# Redesigning a minibinder for a cysteine-rich small domain-containing protein

The target is a cysteine-rich small domain-containing protein from Eubacteriales.

Target sequence: MEKPYWEGKEYSYFSHKNCEYFPCHKGADPENFNCLFCYCPLYALGDKCGGNFRFTESGIKDCTECKLPHRRENFGYVTGKYSELAEIVRKQREK

Starting binder: GLLSNKEMLMMNHGIQLLTMALVLYMQEPELSDEFDEVYDALFEEGDYDKAFERMEKMLKKAKSKELRKHFKKHFKRLKHNFYAVAQ

All structures and binding effects here are computed predictions, and none is an experimental finding.

## Step 1: F71I and L78D

Q: What is the predicted impact of F71I and L78D on binding strength?

A: It decreases. In binder helix 4, F71 rests against target Y39, which the smaller isoleucine hardly reaches. D78, like the leucine, only grazes target C38, but adds a charge. Either swap could be responsible, and the start remains the running best.

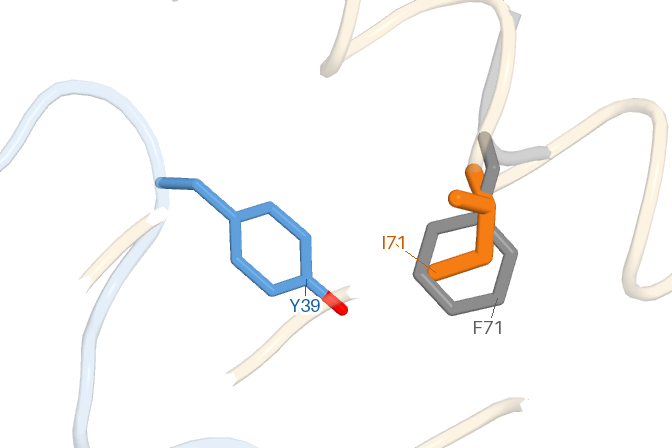
F71I beside target Y39, with the old side chain gray, the new one orange and target residues blue. The close-ups each come from a single predicted structure, whose polar contacts are dashed; the description keeps to bonds found in a majority of the models.

## Step 2: Q16F, M20I and K73W

Q: Suppose Q16F, M20I and K73W are introduced. What happens to predicted binding?

A: It weakens greatly, so all are dropped. In binder helix 1, Q16 hydrogen-bonds to the backbone of target L36, C38 and Y39. Phenylalanine cannot, a plausible cause, though I20 also loses methionine's contact with target Y39. Binder position 73 makes no lasting contact either way.

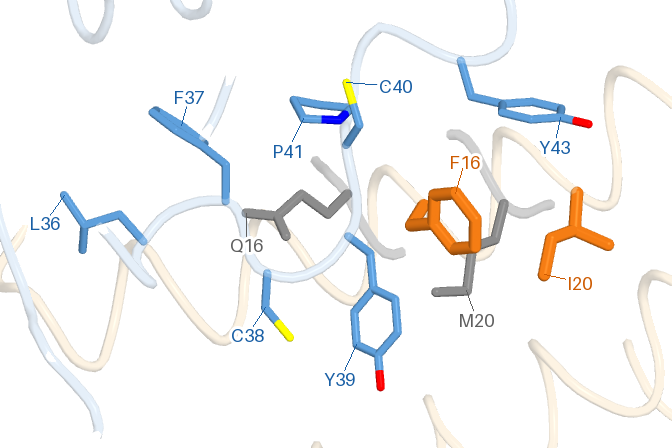
Q16F and M20I near target L36 through P41, and Y43.

## Step 3: N12F and Y25K

Q: Are N12F and Y25K together predicted to be affinity-enhancing, affinity-reducing or neutral?

A: Affinity-enhancing, and both enter the running best. In helix 1, F12 trades a hydrogen bond to target Y82 for packing against target Y11, L36, F75, T79 and Y82, a largely aromatic patch suited to a ring. K25 keeps the backbone bond to target Q92 and adds one to its side chain. Their contributions cannot be separated.

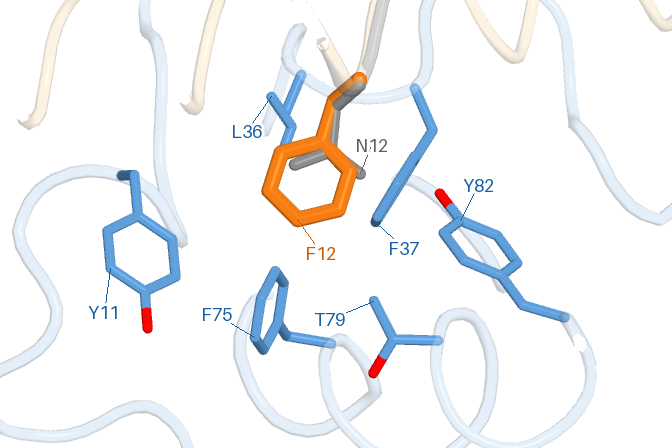
N12F among target Y11, L36, F37, F75, T79 and Y82.

## Step 4: K76Y

Q: Would K76Y hurt how the binder sticks?

A: No real effect is predicted, and it is not kept. In helix 4, the lysine only brushes target E20 and Y21, and tyrosine finds no lasting partner.

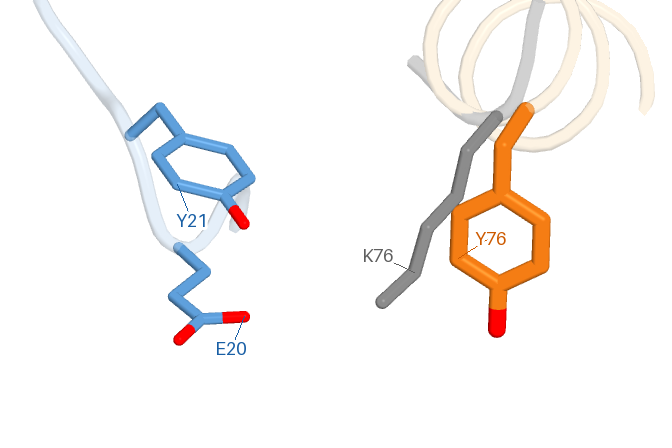
K76Y near target E20 and Y21.

## Step 5: N81Y

Q: Is modelled binding better or worse with N81Y?

A: Worse, so N81 stays. This helix 4 asparagine hydrogen-bonds to target H16 and touches target F14. Tyrosine lies against target H16, C19 and C38 but loses the bond, suggesting that a small polar group fits better.

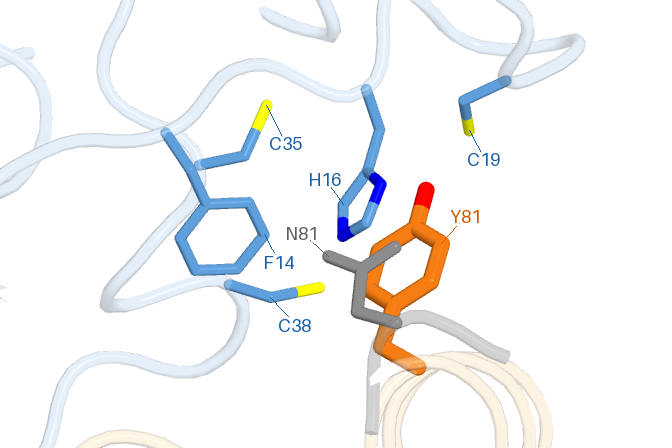
N81Y with target F14, H16, C19, C35 and C38.

## Step 6: Y39T, R77M and L78A

Q: Do Y39T, R77M and L78A hurt predicted binding?

A: Yes, and they are discarded. In helix 2, T39 still touches target V89 but replaces ring packing against target R93 with a hydrogen bond. M77 keeps target Y21 and adds C38, which A78 only skims. No single swap can be blamed.

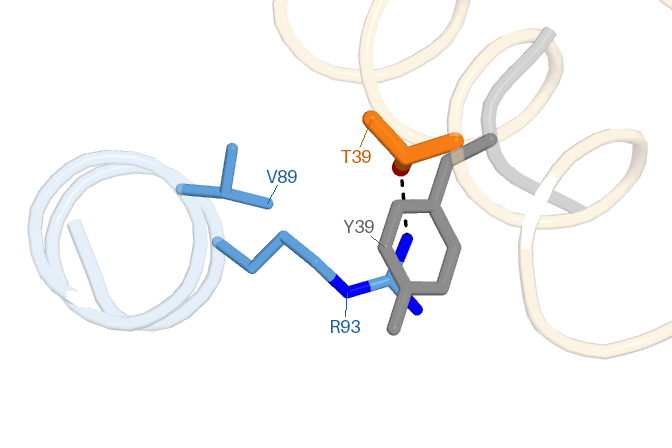
Binder Y39T beside target V89 and R93.

## Step 7: N5T and D40E

Q: How do N5T and D40E affect computed binding strength?

A: It is about the same, and neither is kept. In helix 1, T5 still touches target E10 and Y11 but loses the bond to the latter's backbone. E40 gives up the salt bridge to target R93, while binder E44 forms one, perhaps compensating.

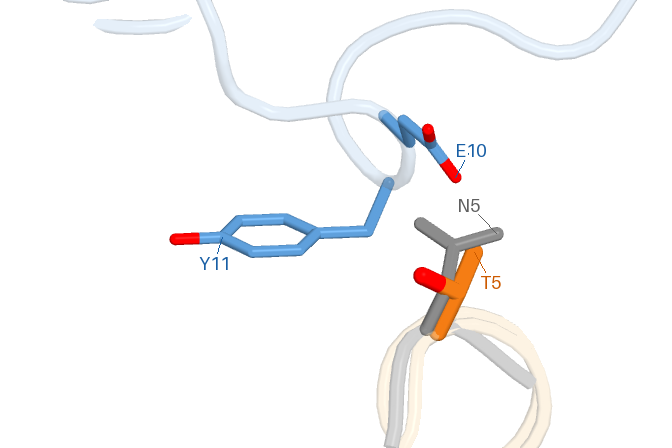
N5T beside target E10 and Y11.

## Step 8: Y39E

Q: Suppose the binder carries Y39E. What happens to binding?

A: It is predicted to weaken sharply, so tyrosine stays. Glutamate gains a salt bridge to target R93 but loses the packing against target V89 and R93. Binder D36 and D40 already pair with that arginine, so another acid probably cannot repay the lost surface.

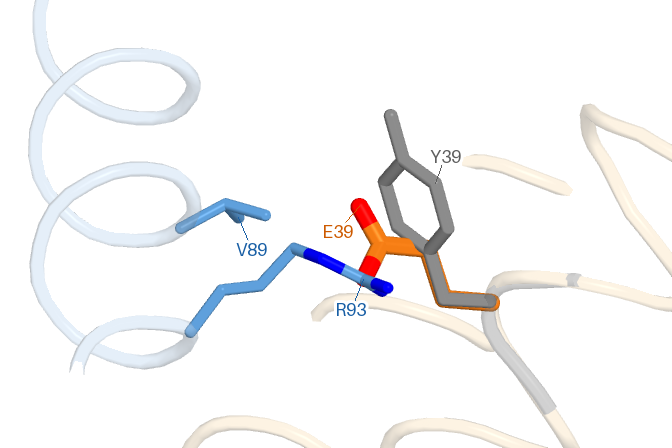
Binder Y39E with target V89 and R93.

## Step 9: E66D

Q: Is E66D predicted to enhance affinity, reduce it or be neutral?

A: Neutral, leaving the running best unchanged. In helix 4, the shorter acid preserves both the hydrogen bond to target S58 and the contact with target I60.

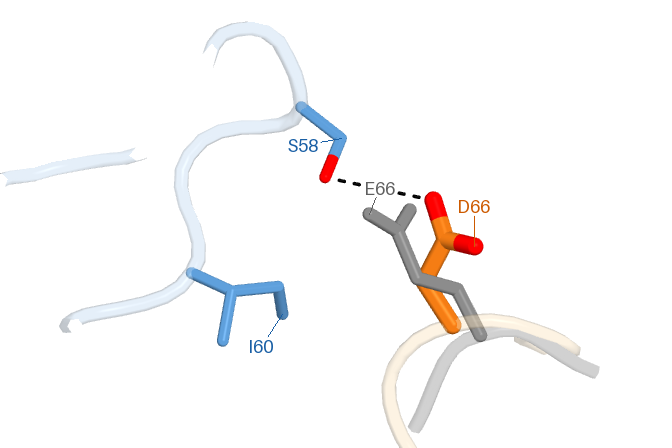
E66D beside target S58 and I60.

## Step 10: M26W, Y39F and K76V

Q: Would M26W, Y39F and K76V hurt the binder's grip?

A: Yes, they are predicted to, and none is kept. In helix 1, W26 retains target I88 and Q92, adding contact with A44 and a hydrogen bond to Q92. F39 packs as tyrosine does, and V76 has no lasting contact. These contacts do not explain the decline, though binder T19 loses target Y39.

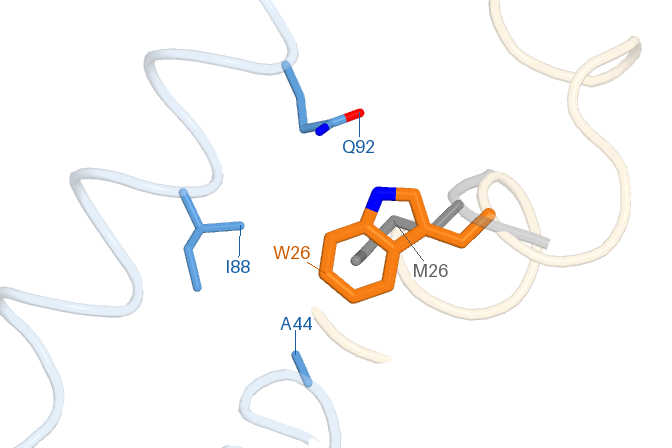
M26W among target A44, I88 and Q92.

## Step 11: V23E

Q: Is predicted binding better or worse with V23E?

A: Better, and it joins the running best. This helix 1 position keeps target Y43 and lets go of A44. Meanwhile binder H70 gains a hydrogen bond to target Y43, and binder T19 and M26 shift partners. Glutamate forms no salt bridge with the target, so the benefit may be indirect.

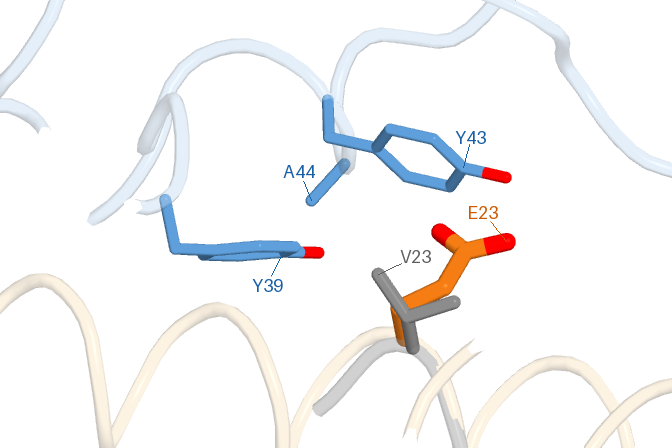
V23E near target Y39, Y43 and A44.

## Step 12: M8I, F35Q and E66M

Q: Do M8I, F35Q and E66M hurt modelled binding?

A: Yes, severely, and all are dropped. I8 retains target Y11, while M66 moves from target I60 to S58. In helix 2, Q35 exchanges packing against target R93 for a bond to Q92, and binder K25 loses both its bonds to that glutamine. This disruption may matter, but is not tested alone.

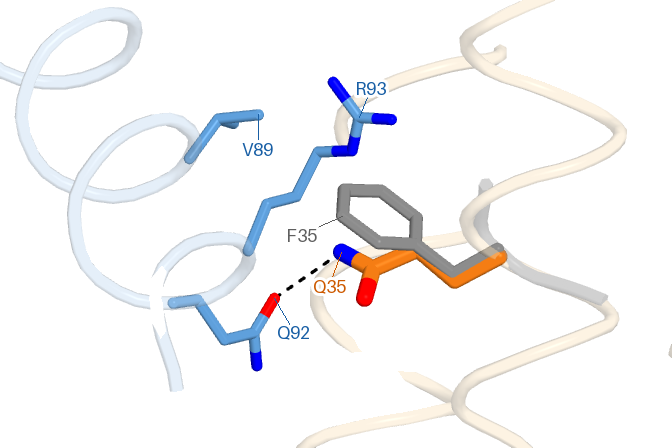
F35Q with target V89, Q92 and R93.

## Step 13: H13I

Q: What does H13I do to predicted binding strength?

A: Very little, and it is not kept. In helix 1, histidine only grazes target F14 and L36, and isoleucine only L36, so little is gained or lost.

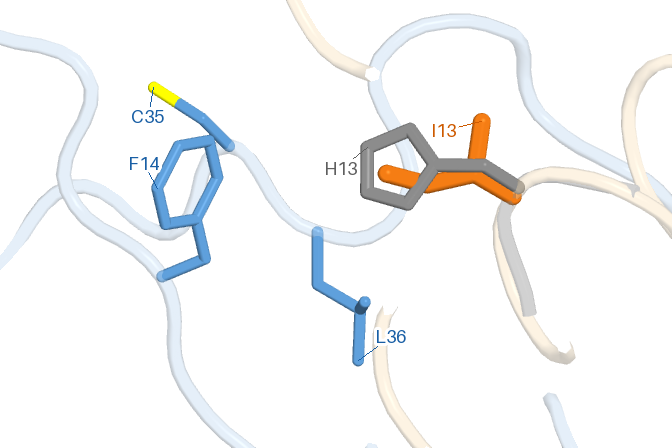
H13I near target F14, C35 and L36.

## Step 14: F12L, Y39F and H80Q

Q: Suppose F12L, Y39F and H80Q are made together. What happens to binding?

A: Little change is predicted, and the running best stands. L12 keeps only target L36 and Y82, F39 preserves its packing, and Q80 holds target H16 but not C19. A new salt bridge between binder K76 and target E20 may offset losses, or leucine may simply suffice.

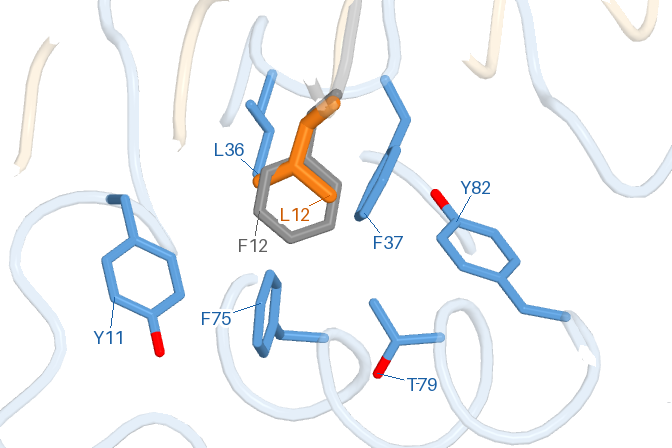
F12L among target Y11, L36, F37, F75, T79 and Y82.

## Step 15: N5L and H13I

Q: Are N5L and H13I predicted to be affinity-enhancing, affinity-reducing or neutral?

A: Neutral, and neither is carried forward. L5 loses the hydrogen bond to target E10 but lies against E10 and Y11, while I13 again only skims target L36. Binder position 5 appears not to need a polar group.

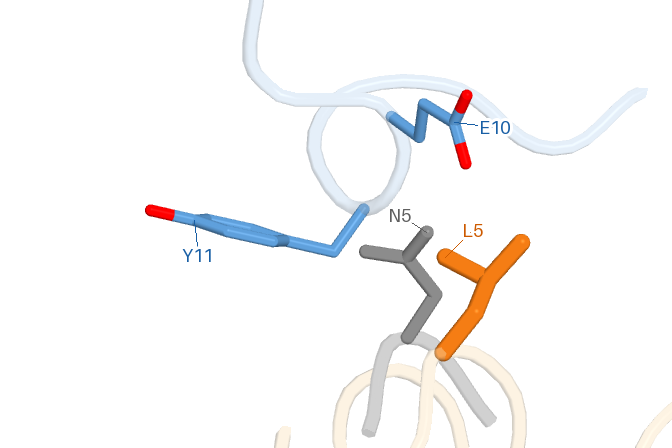
N5L beside target E10 and Y11.

## Step 16: L9R, E30S and A84Q

Q: Would L9R, E30S and A84Q hurt how the binder sticks?

A: No, they are predicted to help, and all enter the running best. In helix 1, L9 packs against target Y11. Arginine adds target F14 and L36 and hydrogen-bonds to the backbone of E10, Y11 and Y13, as its donor-rich tip allows. Binder loop position 30 stays clear of the target, and Q84 keeps target H16. R9 is the likeliest contributor, though it is not isolated.

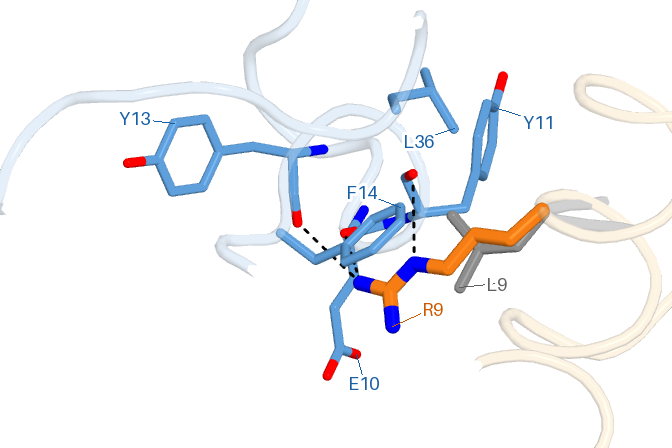
L9R with target E10, Y11, Y13, F14 and L36.

## Step 17: L78F

Q: Is computed binding better or worse with L78F?

A: Worse, so leucine stays. Both side chains touch target C38 and Y39, but with phenylalanine, binder H74 loses target Y39, and binder N81 loses target F14 and a bond to the C35 backbone. The ring may crowd its helix 4 neighbours.

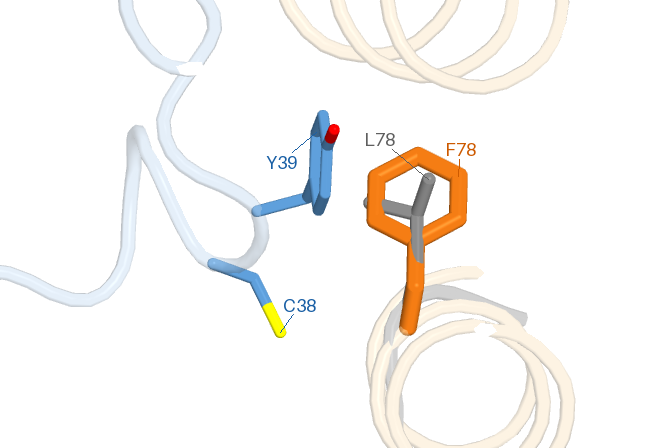
L78F against target C38 and Y39.

## Step 18: M20F, L22I and S32E

Q: Do M20F, L22I and S32E hurt predicted binding?

A: Yes, heavily, and they are discarded. F20 keeps target Y39, and E32 gains a salt bridge to target K95. In helix 1, I22 retains target V89 and Q92 but loses A44 and I88. Isoleucine's branching may fit poorly, although the other swaps could contribute.

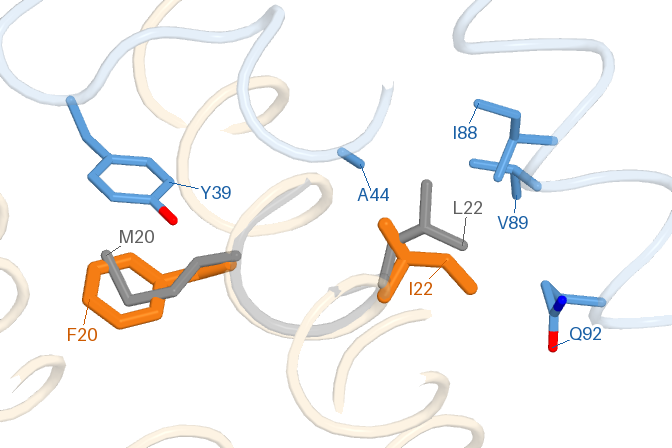
L22I and M20F with target Y39, A44, I88, V89 and Q92.

## Step 19: Y39H

Q: What is the impact of binder Y39H on predicted binding strength?

A: It is essentially unaffected, and tyrosine stays. Histidine loses target V89 but still lies against target R93 and hydrogen-bonds to it. Compared with glutamate's result, this suggests that a ring against the arginine is useful.

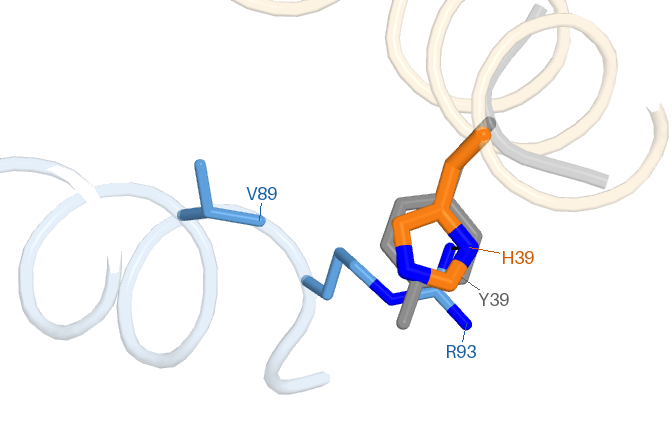
Binder Y39H beside target V89 and R93.

## What this target wants

The overall best comes from step 16 and carries L9R, N12F, V23E, Y25K, E30S and A84Q. It is predicted to bind far better than the start.

Final binder: GLLSNKEMRMMFHGIQLLTMALELKMQEPSLSDEFDEVYDALFEEGDYDKAFERMEKMLKKAKSKELRKHFKKHFKRLKHNFYQVAQ

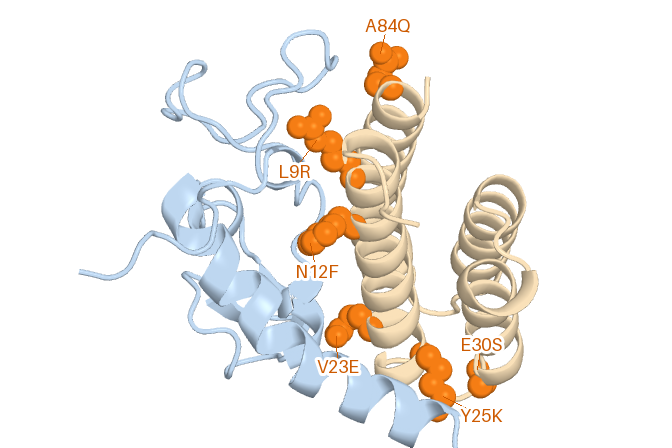
The final complex, with the target pale blue, the binder pale orange and side chains that differ from the start as orange spheres.

Along binder helix 1, the predictions favor arginine at 9 and glutamine at 16 for bonding to the target's backbone, a hydrophobic residue at 12 against target L36 and Y82, leucine at 22 near target I88 and V89, and lysine at 25 for target Q92. That evidence comes from combined swaps. Only glutamate at 23, beside target Y43, improves predicted binding alone.

In binder helix 2, the predictions favor rings at 35 and 39, with nearby acids, around target R93. In helix 4, they favor F71 and L78 against target Y39, and a small hydrogen-bonding residue at 81 for target H16. Binder positions 5, 13 and 76 tolerate the neutral replacements described.

The predictions disfavor an acid at binder position 39 and bulky rings at 78 or 81, and probably at 16. A new salt bridge or hydrogen bond is no assurance of improvement when existing packing is lost.